Nanobody variants against a DjlA domain protein

A proline in one of the target's loops sat in the middle of this binding site, with a phenylalanine, a tyrosine and an isoleucine from the binder gathered around it. The target was a co-chaperone DjlA N-terminal domain-containing protein from an unclassified Bacteroidota, and the binder was a 117-residue nanobody. Every structure here was modeled and every outcome predicted from those models, with nothing measured.

Target sequence: MEPTLPSSDAEAPRLLQDLAFLHFAMAYGADEDLDDAEREEVTNKLCARYPDLERATVQTAAMKAMARFSDASDATAEAKRLAARLKGQLPGPARRLLYEDLARVAEADGTVLETEEDMLARFAEAWELEDRPRPPADG

Starting nanobody: QLQLVESGGGLVQAGGSLRLSCTASGSSDYMGWFRQGPGKEREFVAYINRSGNEKDYADSVKGRFTISRDNAKNTLYLQMNSLKSEDTAVYYCAALPSPRAIISGVWGKGTRVTVSS

A model of the two together, with the target as the first chain:
């Protein structure tokens, strides 16, 4: 068994769970009933971003994040708290890439909701992005 | 398979200096240092690319720590100056796929640094 992250195999890495939570919070409303399809969509995005991680590890993190998102009394507030905590765990380029990915999720249906815009503004502030990155055009 | 071995940790008084090393069994385009303090989450410390012209530091260590590498020896270094008690942690070396996607699949076992007041 080759360790990929410093946590045990029984625990999906907390960092990866936090990244997945942010994707859920940006993609879905607090009242949506989520199922395997939404979990697999977030899993696919993270696997594409972190190709050296085992898919099973990412699947576990996405499953735990989805449960936390569904159980959260205020998922938006939790997302903002997680973003503040992530600042210390990620270097600047990784924070910028994460912001761009989340902004693309918010634009997926052509209109960014006010709650999504507020979250993105708080993420840019927390991660000290010199200028708020514009959501990238396709790819 | 790439192997990473950290060394150079120890006990040091606040204000002191320490140099960490990480020897790799092969090369990687990006390498970095992370640390995990008692009861804390792992945090990013610094990364550097192969040529040394792209590097970055966590705000908490900027100006005090310097990352460098010796490609002929496949060795990564972290020079830590003006150490504070908050720098007490296990320090991990990592081979990184890129600075933008830095959750690594390859980590060392860590080296302990204790900064006493």
């Amino acid at each position: 068994m080759e360790p990929t992250l410093p946590s045990s195999d029984a625990e999906a890495p907390r960092l990866l769970q936090d990244l997945a939570f942010l994707h859920f919070a940006m993609a879905y409303g607090a009242d949506e009933d989520l199922d395997d399809a939404e979990r697999e969509e977030v899993t696919n995005k993270l696997c594409a971003r972190y190709p050296d991680l085992e898919r099973a590890t990412v699947q576990t993190a996405a499953m735990k994040a989805m449960a936390r998102f569904s159980d959260a009394s205020d998922a938006t507030a939790e997302a903002k708290r997680l973003a503040a905590r992530l600042k210390g765990q990620l270097p600047g380029p990784a924070r910028r890439l994460l912001y761009e990915d989340l902004a693309r999720v918010a634009e997926a249906d052509g209109t960014v909701l006010e709650t999504e815009e507020d979250m993105l503004a708080r993420f840019a502030e927390a991660w000290e992005l010199e200028d708020r990155p514009r959501p990238p055009a396709d790819g | 398979q790439l192997q990473l071995v950290e060394s150079g940790g120890g006990l040091v008084q606040a204000g002191g200096s320490l140099r960490l090393s990480c020897t790799a069994s092969g090369s990687s385009d990006y390498m970095g240092w992370f640390r995990q303090g008692p009861g804390k989450e792992r945090e990013f410390v610094a990364y550097i690319n192969r040529s040394g012209n792209e590097k970055d530091y966590a705000d908490s260590v900027k100006g005090r720590f310097t990352i460098s590498r010796d490609n002929a020896k496949n060795t990564l270094y972290l020079q830590m100056n003006s150490l504070k008690s908050e720098d007490t942690a296990v320090y991990y070396c990592a081979a990184l796929p890129s600075p933008r996607a830095i959750i690594s699949g390859v980590w060392g076992k860590g080296t302990r640094v204790t900064v006493s007041s």

Numbering runs sequentially along each chain, without an antibody scheme. The proline was the target's P91, and its partners were F44, Y47 and I102. Nearby, the binder's I103 lay against the target's L15, Y50 and L53, while the binder's E41 and D59 formed salt bridges with R85 and K87, respectively. Each variant was built on the running best, initially the starting nanobody, and compared with it.

The predicted effect of R100D on affinity was strongly beneficial. Arginine had rested against the target's L97, and the shorter aspartate kept that contact and added P93. Elsewhere, the binder's E41 traded a hydrogen bond to the target's Q89 for plain packing. Shedding either bulk or positive charge could have helped. This variant became the running best.

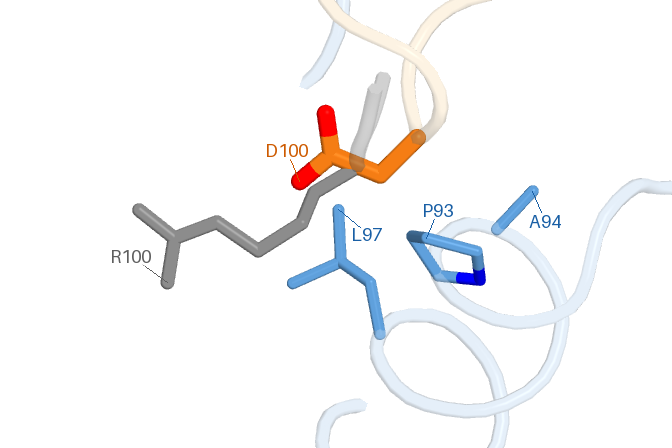
R100D beside target P93, A94 and L97, with the old side chain gray, the new one orange and the target's residues blue. Throughout, dashed lines are the polar contacts of just the one model drawn; the text follows the consensus of the predictions, so the two can differ.

With S104F, the modeled complex seemed more loosely bound. Serine had only grazed the target's Y50, D52 and L53, whereas phenylalanine pressed against L5, L16, L19, Y50 and L53. But the nanobody shifted, its I102 losing the target's L15 and L90 and its D100 losing P93. The new packing apparently did not repay what it displaced.

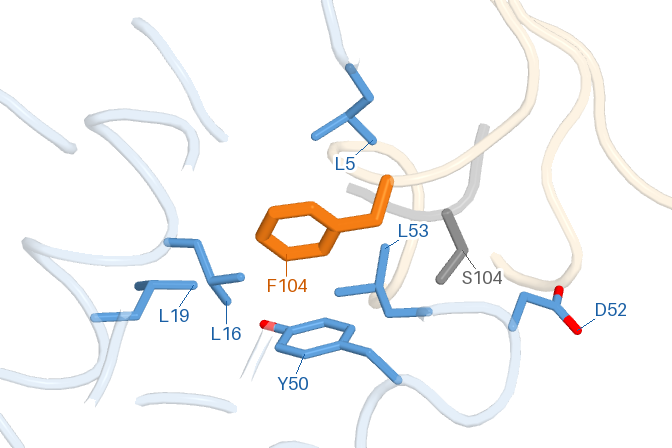
S104F among target L5, L16, L19, Y50, D52 and L53.

If tested, I102Q would be expected to come out far behind the running best. Isoleucine had nestled among the target's L15, L90 and P91, and with glutamine the nanobody could not be placed reliably. A polar amide is probably a poor match for those nonpolar side chains.

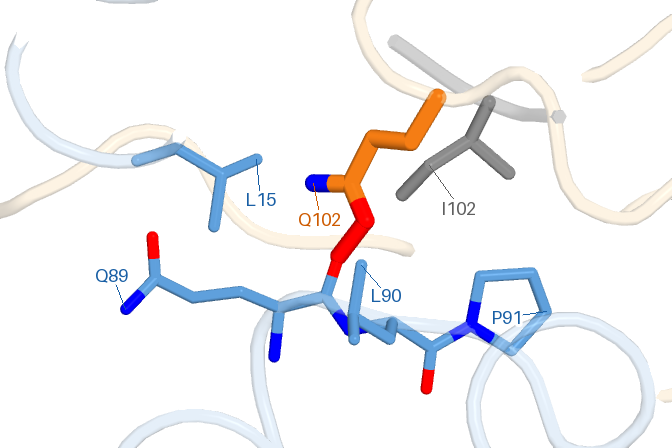
I102Q with target L15, Q89, L90 and P91.

The computed effect of D56Y on affinity was severely detrimental. The aspartate had made no lasting contact with the target, yet the tyrosine variant gave no trustworthy binding arrangement. The contacts did not explain this result.

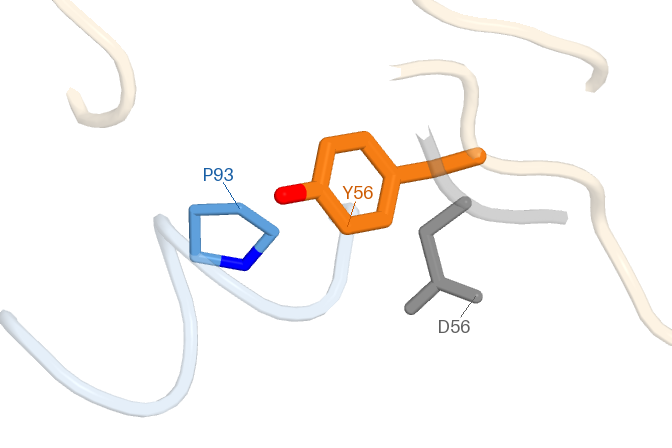
D56Y shown with target P93.

With D100S, the complex was predicted to be more tightly bound. Aspartate had touched the target's P93 and L97, and serine kept only L97, so the gain did not come from added contact. A small, neutral side chain may simply cost less beside a nonpolar surface than a charge that must give up some of its water. S100 was carried forward in the new running best.

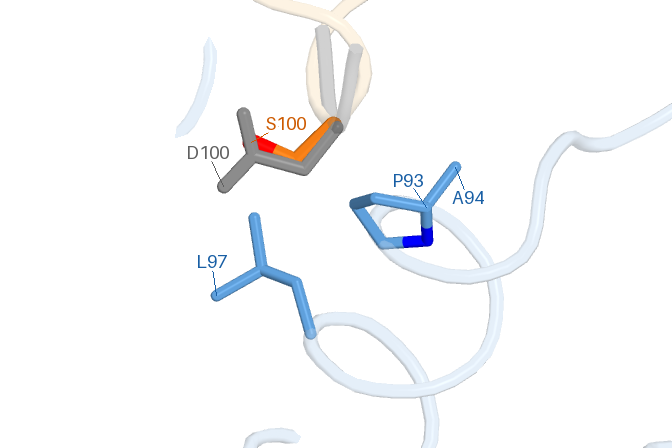
D100S next to target P93, A94 and L97.

In a test, I102L should fall far behind the running best, according to the prediction. Leucine held on to the target's L90 and P91 but lost L15, and the binder's A101 came away from the target's Y50. Leucine and isoleucine differ only in where they branch, which suggests that shape mattered here as well as hydrophobicity.

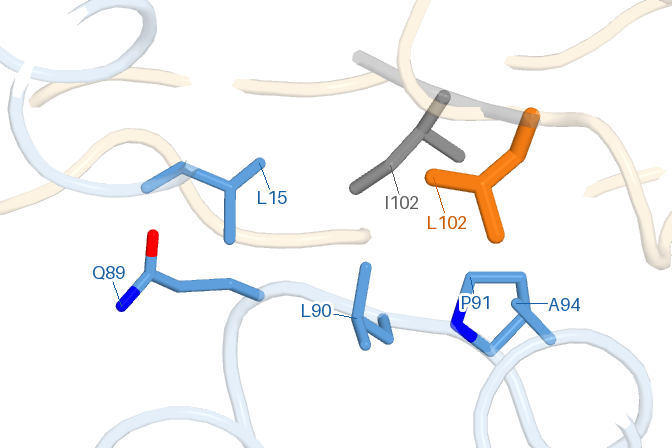
I102L with target L15, L90, P91 and A94.

The expected effect of I103F on affinity was detrimental. The ring kept isoleucine's contacts with the target's L15, L16 and Y50 and added L19 and L53, while the binder's S104 gained a hydrogen bond to D52. However, the binder's E41 lost its salt bridge to R85, A101 left Y50, and I102 left L15. Those losses may have outweighed the broader packing.

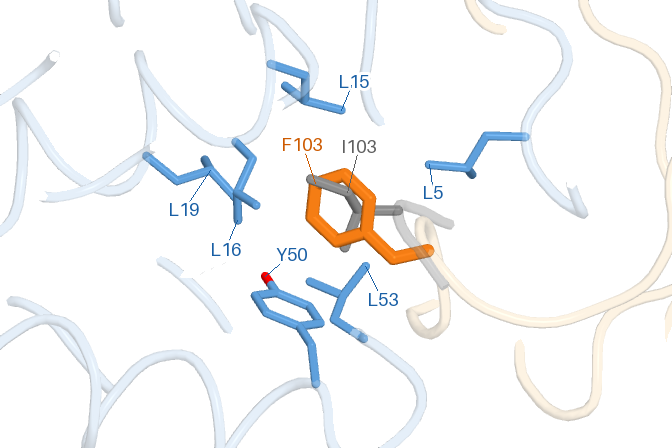
I103F among target L15, L16, L19, Y50 and L53.

With P97N, the computed complex looked more loosely bound. The binder's proline had scarcely reached the target's D52. Asparagine formed a hydrogen bond to it, but the binder's I102 slipped off the target's L15. Proline restricts the backbone, and that restraint may have been worth more to the binding loop than the new bond.

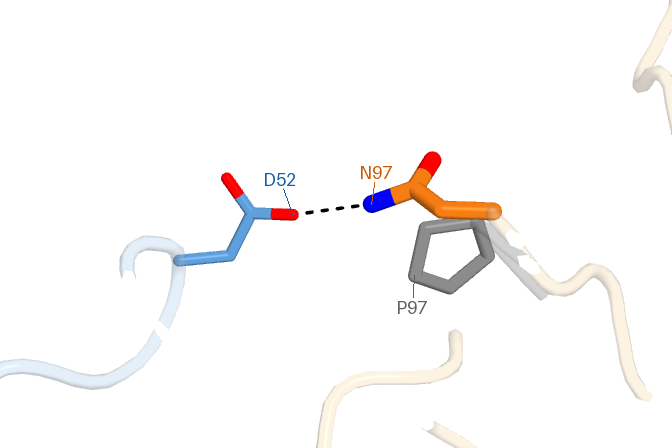
P97N beside target D52.

If Y47F+P97E+I103T were tested, the prediction would put it far behind the running best. No dependable complex emerged. Previously, Y47 had covered the target's P91 and P93, and I103 its L15, L16 and Y50. Threonine offers less nonpolar surface, and glutamate might be repelled by the target's D52, but no single mutation could be blamed.

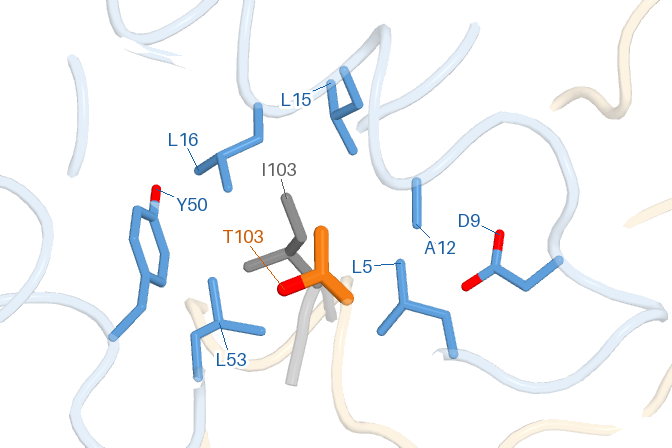
I103T with target L5, L15, L16, Y50 and L53.

For Y47V, the modeled effect on affinity was strongly detrimental. Tyrosine had spanned the target's P91 and P93, whereas valine reached only P91. The binder's D56 gained a hydrogen bond to the backbone of the target's G92, but S100 and A101 lost their hold on the target's L97 and Y50. Aromatic rings stack well against prolines, and valine was probably too short to stand in.

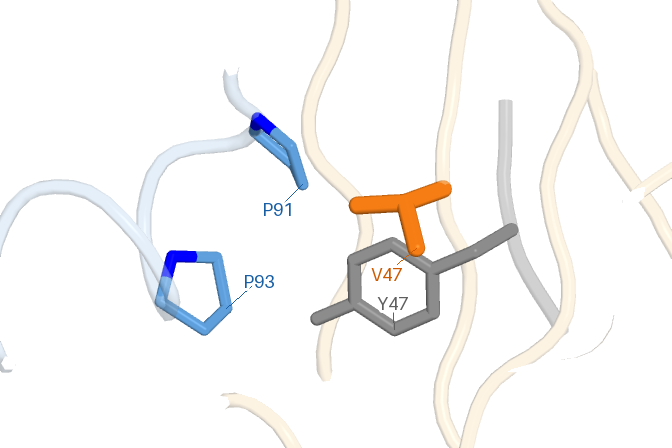
Y47V beside target P91 and P93.

With P99I, the predicted complex seemed much more loosely bound. The binder's proline had sat against the target's P93. Isoleucine met Y50 and A94 instead, the nanobody moved on the target, and its S100 and A101 lost their packing. The proline may have held this stretch of loop in a shape that suited the surface.

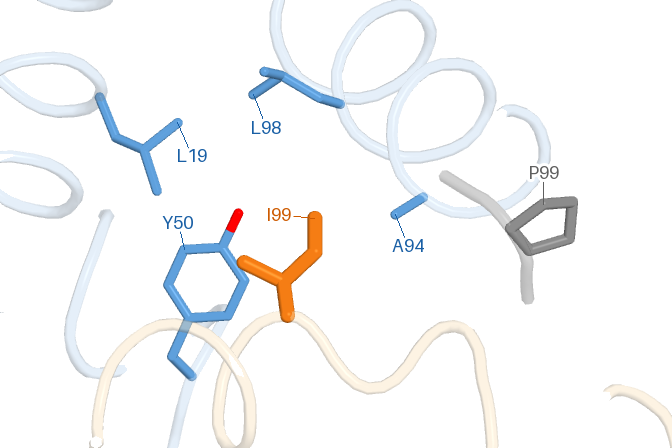
P99I with target L19, Y50, A94 and L98, the old binder laid onto the new pose.

Put to a test, P99E+S100F+I103E would be expected to trail the running best by a wide margin. The original residues had contacted the target's P93, L97, L15, L16 and Y50, and the variant had no credible docked position. Two negative charges facing largely nonpolar surface are a plausible cause, though their effect could not be separated from the phenylalanine's.

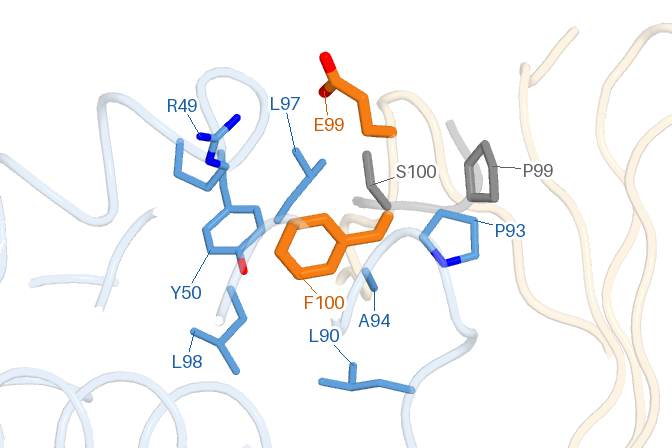
S100F and P99E with target R49, Y50, P93, A94 and L97.

The predicted effect of S100W on affinity was heavily detrimental. Tryptophan retained serine's contact with the target's L97 and extended to R49 and A94, so lost contacts were not the explanation. Together with the earlier ranking of serine over aspartate over arginine, the result suggested that this position preferred a small side chain.

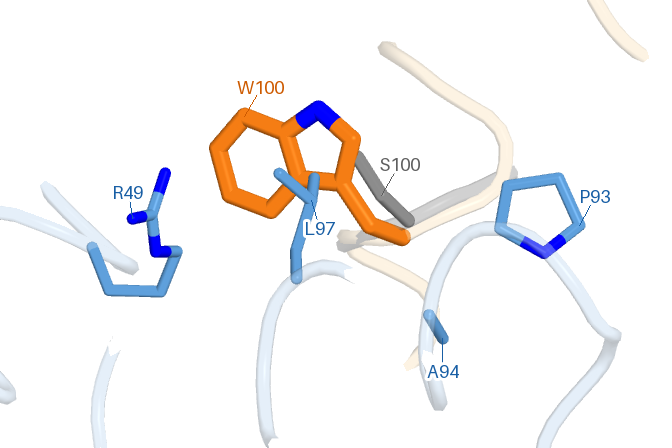
S100W beside target R49, P93, A94 and L97.

With Y47L+S100F+A101I, the modeled complex appeared far more loosely bound. Leucine kept the target's P91 but lost P93, as valine had. Phenylalanine spread from the target's L97 onto R49, Y50, A94 and L98, while isoleucine only brushed Y50, where alanine had packed. The first two mutations echoed earlier unfavorable ones, but the share of each was unknown.

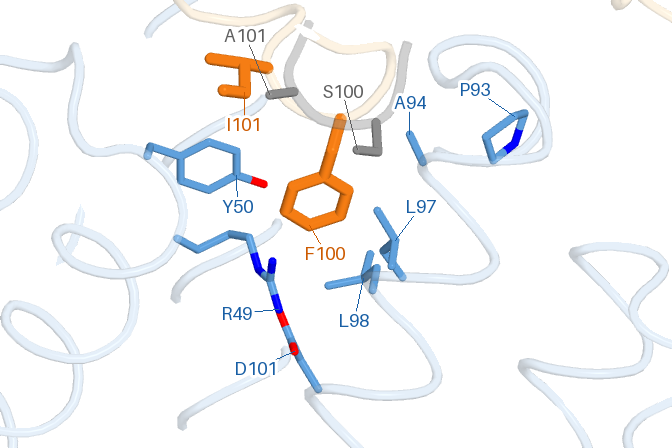
S100F and A101I with target R49, Y50, A94, L97 and L98.

If tested on the design carrying S100, S104F would be expected to finish far behind the running best. Serine's light touch on the target's Y50, D52 and L53 gave way to a ring with no stable contact. The nanobody shifted again, and its A101 lost Y50. In both backgrounds, the interface seemed unable to take this ring without moving.

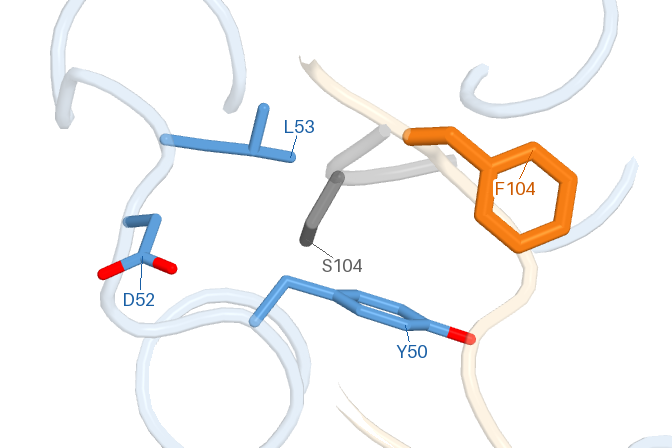
S104F near target Y50, D52 and L53.

The computed effect of I102L+I103L+S104R on affinity was strongly detrimental. Both leucines preserved the isoleucines' contacts, L103 added the target's L53, and arginine made a salt bridge with D52, which serine had hardly touched. The only contact lost was between the binder's A101 and the target's Y50, leaving so large a drop unexplained.

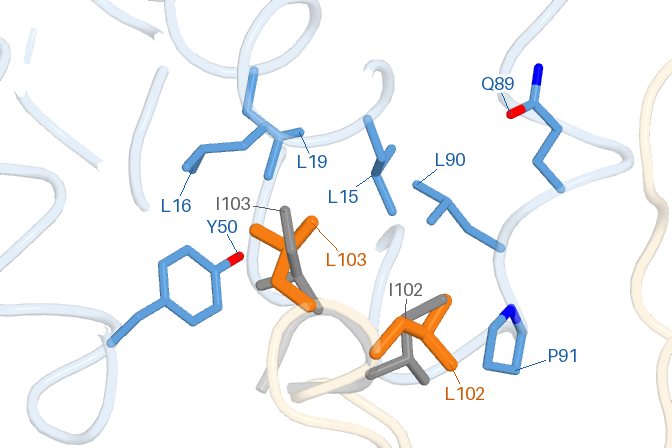
I103L and I102L among target L15, L16, Y50, L90 and P91.

With I102L+I103F+G105Y, the predicted complex seemed more tightly bound. Position 102 kept the target's L90 but exchanged L15 and P91 for Y50 and A94. F103 added the target's L5, L19 and L53 to L15, L16 and Y50. Y105 just skimmed the target's T4 and P91, where glycine had made no steady contact, and the binder's S104 gained a hydrogen bond to D52. I102L and I103F had each ranked lower alone, so the mutations probably repacked the loop together, although G105Y was never tried by itself. This variant became the running best.

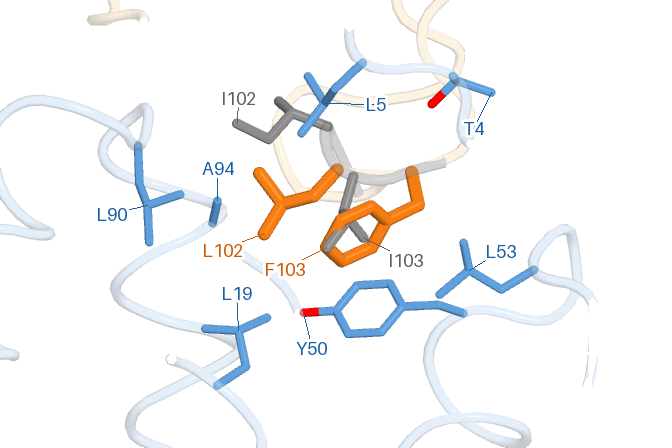
I103F and I102L among target L5, L19, Y50, L53, L90 and A94.

That design was also the best overall. It differed from the start by R100S+I102L+I103F+G105Y and was predicted to bind far better, with a confidently modeled interface.

Final nanobody: QLQLVESGGGLVQAGGSLRLSCTASGSSDYMGWFRQGPGKEREFVAYINRSGNEKDYADSVKGRFTISRDNAKNTLYLQMNSLKSEDTAVYYCAALPSPSALFSYVWGKGTRVTVSS

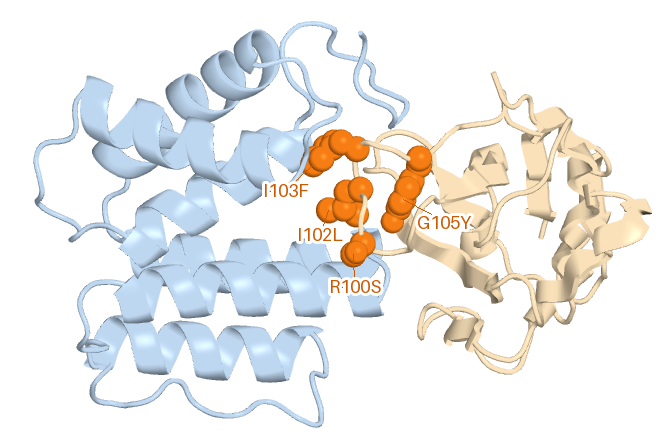
The whole final complex, with the target pale blue, the binder pale orange and the side chains that differ from the start as orange spheres.

The predictions favor a binder that covers two largely nonpolar areas of this target. The first surrounds the target's P91 and P93. There the binder's F34, F44 and Y47 supplied aromatic rings, its P99 lay against P93, and F44 made a backbone hydrogen bond with the target's G88. The second is the target's cluster of L5, L15, L16, L19, Y50 and L53, which took a large hydrophobic side chain at binder position 103, with another at 102 bridging the two areas. Paired isoleucines served at 102 and 103, while leucine and phenylalanine ranked higher only together and alongside Y105. Around this core, the final binder's E41 and D59 formed salt bridges with the target's R14 and K87, and its S104 and W107 made hydrogen bonds to D52 and the backbone of T4.

On the binder, the predictions also favor small, neutral serines at 100 and 104, prolines at 97 and 99, and leaving D56 in place. They disfavor polar side chains at 102 and probably 103, smaller aliphatic ones at 47, and bulk at 100 or 104. Several variants added contacts and still ranked lower, so a mutation is best judged together with what happens to its neighbors.